The target is an anti-sigma factor antagonist from Micromonosporaceae, and the binder is a nanobody (VHH) directed at a mostly helical patch of its surface.

Target sequence: MPDEIVTNLDRDAGTTTVALQGEVDVLTVDQVRVALEEALAVRPREIVVELRDLSFIDSTGLGALIFGFQRARDAGIRFRLAHPSRPVHQILMLSGLLEVVEVTL

Starting nanobody sequence: EVQLVESGGGLVQPGRSLTLSCAASGFTVSIFNMGWYRQAPGKQRELVAAIISDFTVYADSVKGRFTISRDNAKNSIYLQMNSLRPEDTALYYCAAHEGKGKNEFYWGQGTQVTVSS

The two are predicted to dock like this:
């Protein structure tokens, strides 16, 4: 079984936080998709994807993030990524994701 | 083994169109994230357009004018550039992101686009 990579889906003052840990890849990415779908269903003012404990993300994980972003944008929900490690931040930047998705360092 | 070869750049007048091509070898374009980036003199390299999984992303400055596409049969990606402006003058790079395994980025040599009267 893949490791659990979603550690928290928290609601506070109109913000829903999806916290990721470990490695997001083809084996674990469905957990991210489910968590983002649940966050979208809450219809918060904002979704924050907390990346502080995320050590690795691949192309499938980037696809899940951009899908969540597009759904949030279409629903009028603010979507941002928070506290990526330096390696993850570099992947986000080079892939082009940071050109369209807000990041908080 | 991974190679990206851009073509289709040139000198064009404002308002005209160009199509850039990027032929890939050593990997299958359908399983990598692929994109076009550009760098004008004295500026930082910036995203123009990308295909991330099945989603396309565009920089705001090109949205509505440029279209990225992928042809799996030719193992290539393209950038259709319409309504070109002098601000689009840059060296355009094709890039590929191998997200599995090494998480490597691969870059082409670039093709120059110059938009001038």

The target's helices supply the site with hydrophobic residues, including Leu62, Ile66, Phe67, Ile91, Leu94, Leu97 and Val100, and polar ones such as Ser59, Gln70 and Ser95. Its loops add Phe56, Ile57, Asp58 and Gly96. Numbering runs sequentially along each chain and follows no antibody scheme.

Every structure and binding effect here is computed, not measured. Each design makes one substitution in the nanobody and is compared with the parent sequence, meaning the best design so far.

Ile52, in the nanobody's CDR2 loop, rests against the target's Leu62, Ile66 and Leu97. What does p.Ile52Thr do?

Prediction: The substitution is expected to hurt badly, and the parent sequence stays. The nanobody can no longer be placed on the target with confidence. Threonine branches like isoleucine but is shorter and carries a hydroxyl, so it probably covers these three hydrophobic side chains poorly.

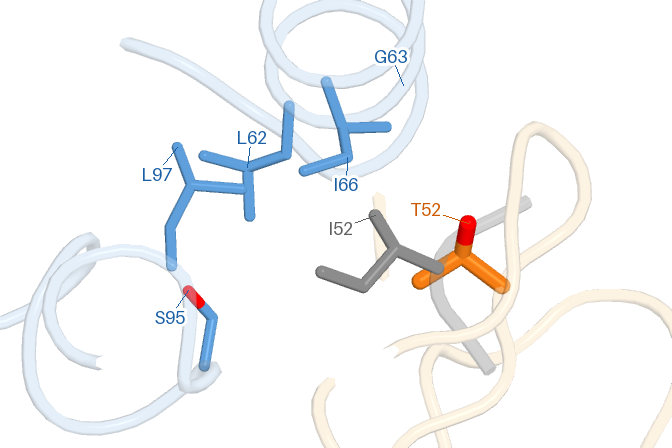
The p.Ile52Thr design overlaid on the parent's pose, with the old side chain gray, the new one orange, and target residues including Leu62, Ile66 and Leu97 blue. These views use one predicted model apiece and draw its polar contacts as dashes; some don't hold up in repeat predictions, and the text doesn't count them.

Also in CDR2, Val57 touches the target's Val100. How does p.Val57Tyr fare?

Prediction: It is expected to hurt a great deal and is set aside. No reliable model of the complex emerges. A contact between two valines is compact, and the much larger tyrosine ring may not fit in the same space.

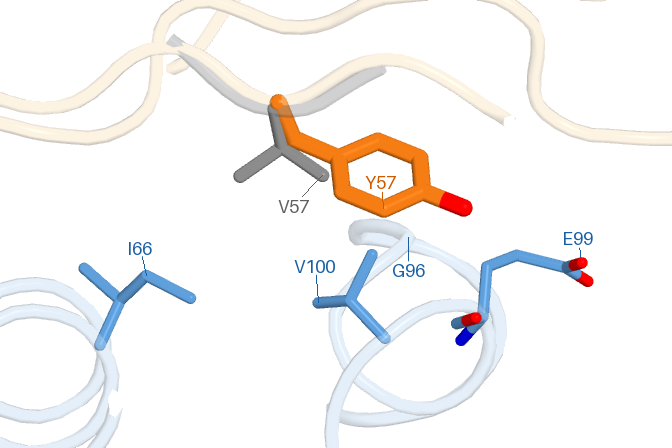
The p.Val57Tyr design overlaid on the parent's pose, near target Ile66, Gly96, Glu99 and Val100.

In CDR3, Asn103 lies against the target's Phe56 and Ile91 and hydrogen-bonds to the backbone of its Ile57. What follows from p.Asn103Ser?

Prediction: Serine is expected to hurt severely, so asparagine stays. The binding arrangement becomes uncertain. Although serine can form hydrogen bonds, it is probably too short to reach the target's loop backbone while also touching the neighboring side chains.

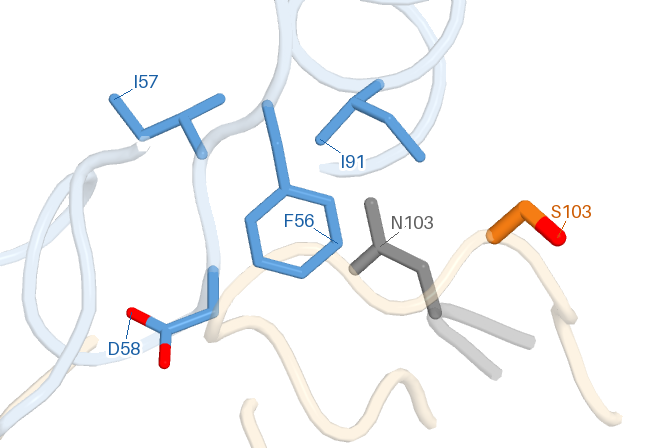
The p.Asn103Ser design overlaid on the parent's pose, with target Phe56, Ile57, Asp58 and Ile91.

Asn33 of CDR1 sits against the target's Ser59. What is the effect of p.Asn33Arg?

Prediction: This change is expected to hurt greatly and is dropped. The design has no dependable position on the target. Arginine is long and positively charged, and it may be hard to accommodate where a small neutral amide meets the helix.

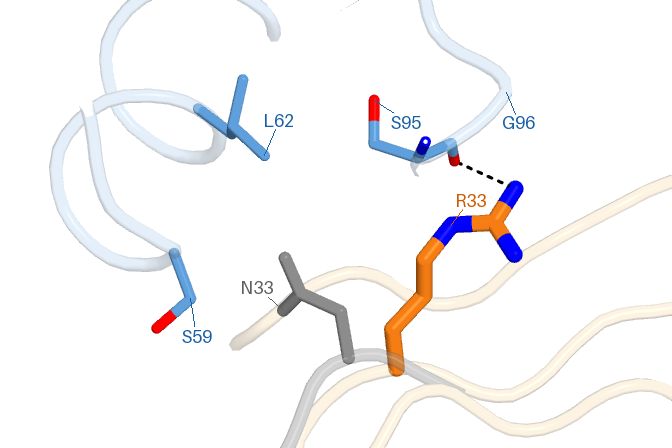
A close-up of p.Asn33Arg with target Ser59, Leu62, Ser95 and Gly96.

What about p.Asn103Pro, which replaces the CDR3 residue that touches target Phe56 and Ile91 and bonds to the backbone of target Ile57?

Prediction: Proline is expected to hurt, though less than serine, and is not kept. Again the complex cannot be modelled confidently. Proline has no side-chain amide, so loss of the hydrogen bond is a plausible cost. Why its penalty is milder remains unclear.

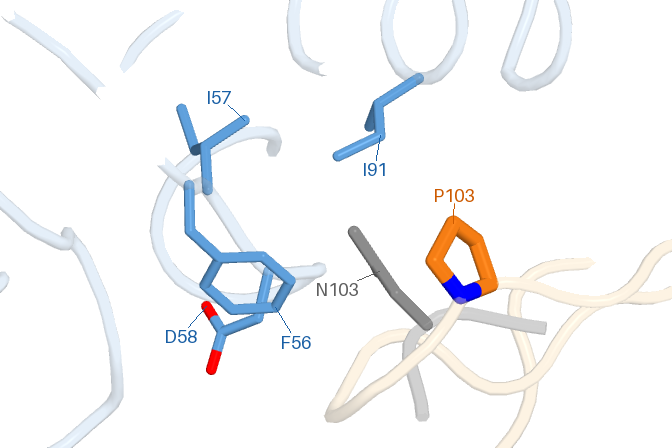
The p.Asn103Pro substitution beside target Phe56, Ile57, Asp58 and Ile91.

Phe55 in CDR2 lays its ring against the target's Ile66 and Gln70. What happens with p.Phe55Glu?

Prediction: Glutamate is expected to help greatly, and this design becomes the parent sequence. Glu55 still touches target Ile66 but no longer Gln70, which now hydrogen-bonds to the backbone of the nanobody's Thr56. The nanobody's Asn33 gains a hydrogen bond to the backbone of target Ser59. Its Tyr37 gains a contact with target Ser95 while losing a hydrogen bond to the backbone of target Leu94.

One reading is that a flexible side chain in place of a bulky ring lets the whole nanobody settle more favorably. Glutamate's methylene groups can still lie against isoleucine, and since no salt bridge appears, the charge itself may not be the cause.

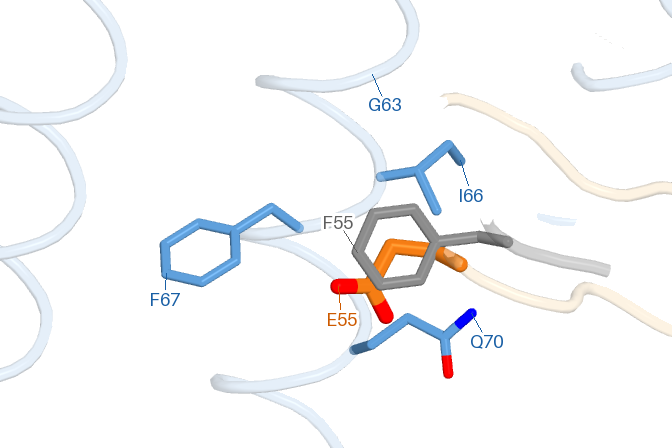
A view of p.Phe55Glu with target Gly63, Ile66, Phe67 and Gln70.

In the new parent sequence, Thr56 of CDR2 hydrogen-bonds through its backbone to target Gln70. Where does p.Thr56Asn lead?

Prediction: It is expected to make little difference, and threonine stays. Asn56 makes the same backbone bond. That interaction does not use the side chain, which probably explains why one small polar residue can stand in for another.

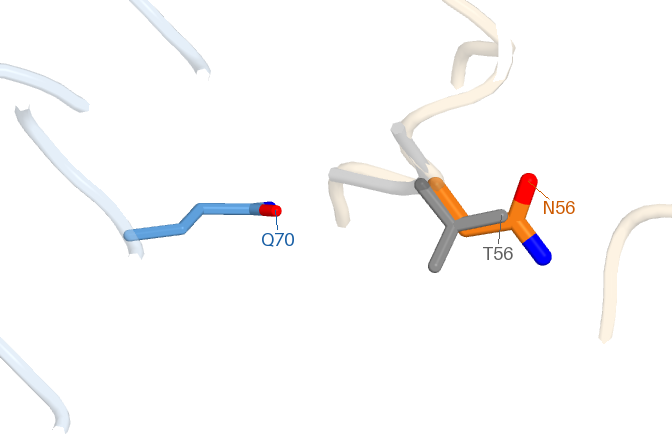
The p.Thr56Asn substitution next to target Gln70.

The nanobody's Asn103 now touches target Phe56 and Asp58, still bonding to the backbone of target Ile57. How does p.Asn103Ile compare?

Prediction: Isoleucine is expected to hurt sharply and is not carried forward. No trustworthy bound structure results. It is roughly as long as asparagine, but its side chain cannot hydrogen-bond, suggesting that filling this space is not enough without the polar group.

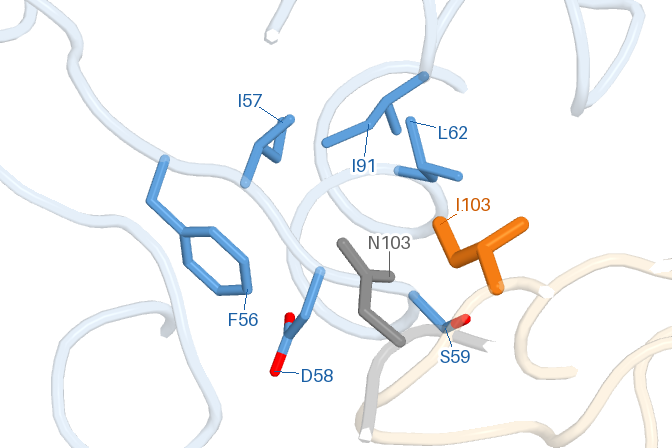
A close-up of p.Asn103Ile among target residues including Phe56, Ile57, Asp58 and Ile91.

Gly99 in CDR3 makes a hydrogen bond from its backbone to target Ser59. What comes of p.Gly99Phe?

Prediction: The substitution is expected to hurt considerably, so glycine remains. Phe99 keeps the backbone bond, and the nanobody's Lys63 comes into contact with target Arg73, a residue of like charge. Meanwhile, the nanobody's Asn33 loses its bond to the target's Ser59 backbone, its His97 loses touch with target Leu62, and its Asn103 leaves target Phe56. Making room for the ring seems to disturb the surrounding interface.

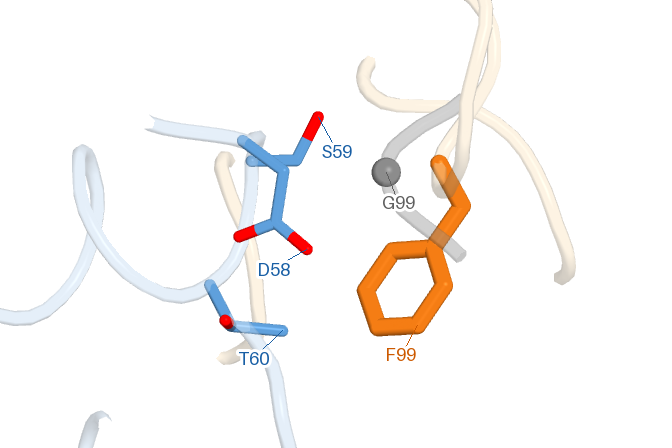
The p.Gly99Phe substitution with target Asp58, Ser59 and Thr60.

Ser53 of CDR2 lies against the target's Gly63. What does p.Ser53Tyr bring?

Prediction: Tyrosine is expected to hurt badly here, leaving the parent sequence unchanged. The nanobody's placement is unresolved. A glycine in a helix lets a partner approach very closely, so a large ring opposite it would probably hold the two surfaces apart.

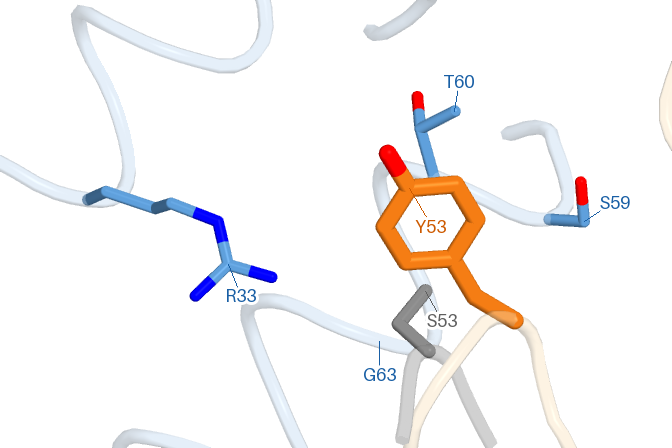
A view of p.Ser53Tyr with target Arg33, Ser59, Thr60 and Gly63.

His97 in CDR3 contacts both Ser59 and Leu62 of the target. How does p.His97Leu turn out?

Prediction: This exchange is expected to hurt a great deal, and histidine is retained. The modelling yields no convincing complex. Leucine might suit target Leu62, but the flat, partly polar histidine ring may be a better match for a spot shared with a serine.

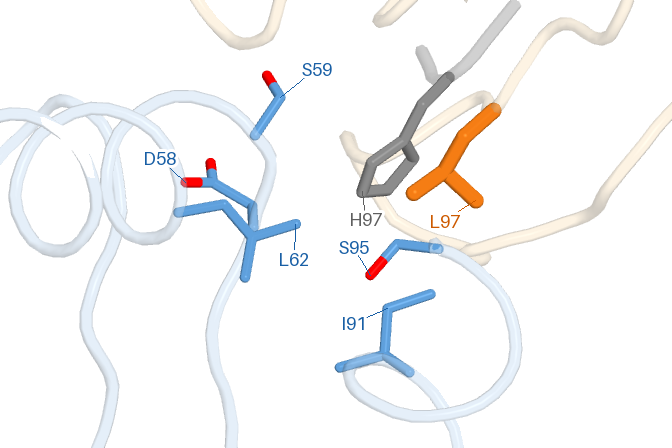
The p.His97Leu substitution near target residues including Ser59, Leu62 and Ile91.

What if p.Gly99Arg replaces the CDR3 glycine whose backbone bonds to target Ser59?

Prediction: Arginine is expected to hurt severely and is discarded. It leaves the binding geometry in doubt. The nearby target Asp58 might look like a partner for a positive charge but, as with phenylalanine, the added bulk is probably too much for this part of the loop.

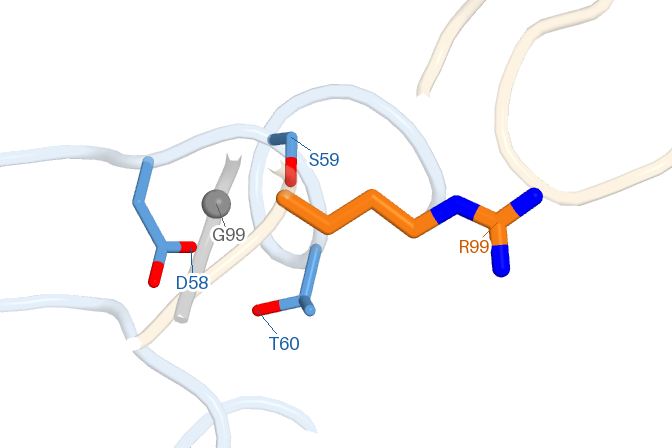
The p.Gly99Arg design overlaid on the parent's pose, with target Asp58, Ser59 and Thr60.

The nanobody's Thr56 meets target Gln70 through a backbone hydrogen bond. What is the result of p.Thr56Gln?

Prediction: Glutamine is expected neither to help nor to hurt appreciably, so the parent sequence stands. The bond to target Gln70 persists. As with asparagine, the amide side chain appears to find nothing further to hold.

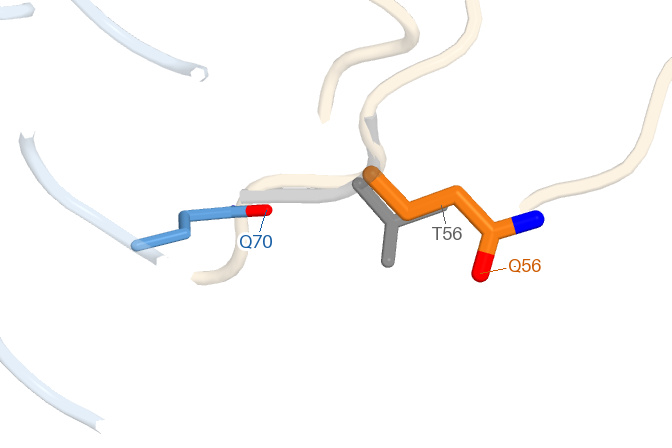
A close-up of p.Thr56Gln with target Gln70.

At the same position, where threonine's backbone bonds to target Gln70, how does p.Thr56Tyr fare?

Prediction: Tyrosine is expected to help, and it joins Glu55 in a new parent sequence. Tyr56 shows only the same backbone bond, so the contacts do not explain the gain. The ring might steady CDR2 in a way the smaller polar residues do not, but that is conjecture.

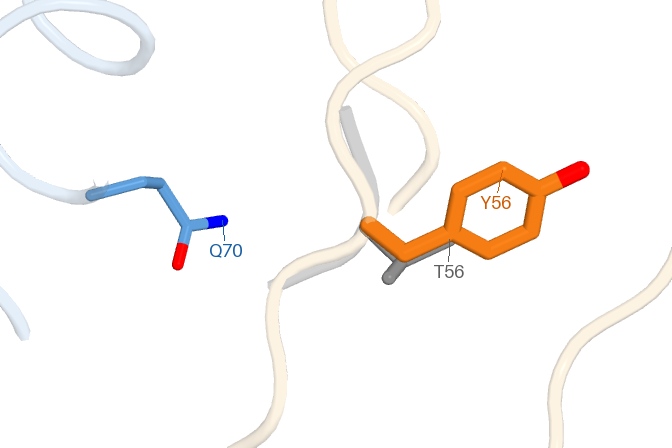
The p.Thr56Tyr substitution beside target Gln70.

In this parent sequence, the backbone of the nanobody's Gly99 still bonds to target Ser59. What does p.Gly99Val do?

Prediction: Valine is expected to hurt, though less than phenylalanine or arginine, and glycine stays. The backbone bond survives, and the nanobody's Glu98 adds its own backbone bond to target Ser59. An extra hydrogen bond therefore does not guarantee a better design. The pattern suggests that this position needs glycine's small size or flexibility, with larger side chains costing more.

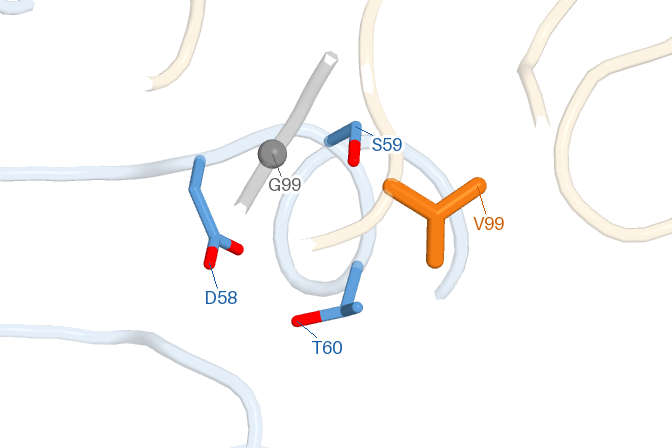
A view of p.Gly99Val with target Asp58, Ser59 and Thr60.

Lys100 in CDR3 has no consistent contact with the target. What follows from p.Lys100Ser?

Prediction: Binding is expected to stay about the same, and lysine is kept. Ser100 likewise forms no lasting contact, so the length and charge of this side chain probably matter little to the interface.

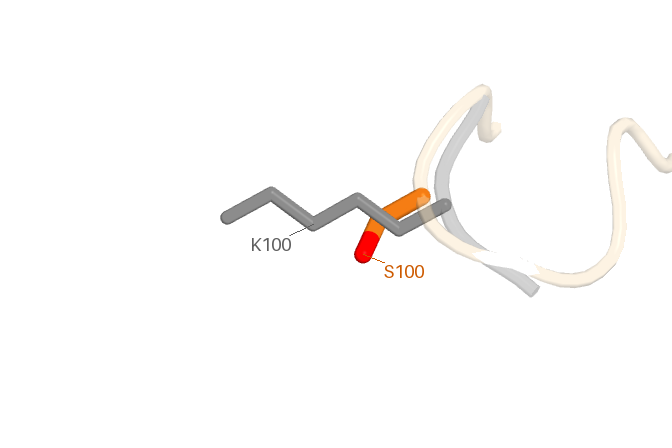
A close-up of p.Lys100Ser, with no target residue near enough to be drawn.

With Tyr56 in the nanobody, its Asn103 still touches target Phe56 and Asp58 and bonds to the target's Ile57 backbone. How does p.Asn103Ile behave in this setting?

Prediction: Once more it is expected to hurt greatly, and asparagine stays. The bound arrangement again cannot be settled. The gain in CDR2 apparently does not make up for removing the amide that ties CDR3 to the target's loop.

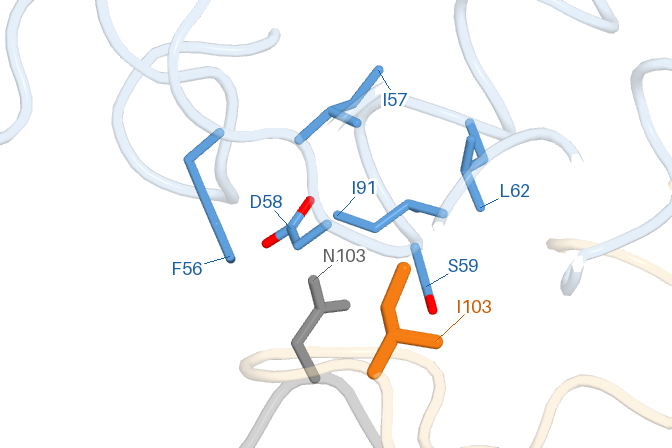
The p.Asn103Ile substitution with target Phe56, Ile57, Asp58, Ser59, Leu62 and Ile91.

The best design overall carries p.Phe55Glu and p.Thr56Tyr. Together they are expected to help greatly relative to the starting nanobody, and the modelled interface is moderately confident.

Final nanobody sequence: EVQLVESGGGLVQPGRSLTLSCAASGFTVSIFNMGWYRQAPGKQRELVAAIISDEYVYADSVKGRFTISRDNAKNSIYLQMNSLRPEDTALYYCAAHEGKGKNEFYWGQGTQVTVSS

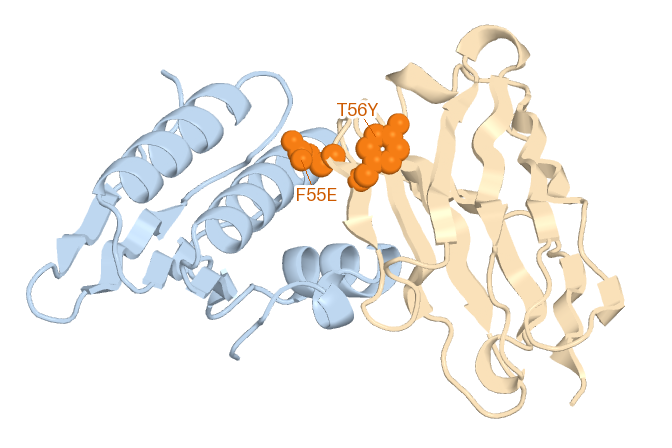
The whole final complex, with the target pale blue, the nanobody pale orange, and the side chains changed by p.Phe55Glu and p.Thr56Tyr as orange spheres.

Against this target, the predictions favor compact hydrophobic side chains on the hydrophobic face of the helices: the binder's Ile52 on target Leu62, Ile66 and Leu97, and its Val57 on target Val100. The binder's Tyr37, Leu47 and Phe105 cover the target's Leu94 to Gly96 stretch, with Tyr37 bonding to the backbone of target Ser95, although no design tests alternatives at those positions.

Around target Ser59 and the loop before it, the predictions favor closely fitted polar groups. The binder's Asn103 and Asn33 bond to the backbones of target Ile57 and Ser59 respectively, and its His97 spans target Ser59 and Leu62. Small residues are preferred where the chains approach closely, at the binder's Ser53 and Gly99.

The room for improvement in this series lies in CDR2. Glutamate is favored over phenylalanine at binder position 55, where it ends up against target Ile66 and Phe67, and tyrosine is favored at position 56, whose backbone bonds to target Gln70. Binder position 100 accepts lysine or serine about equally. The predictions argue against large side chains at binder positions 33, 53, 57 and 99, a smaller polar residue at 52, leucine at 97, and giving up the asparagine at 103.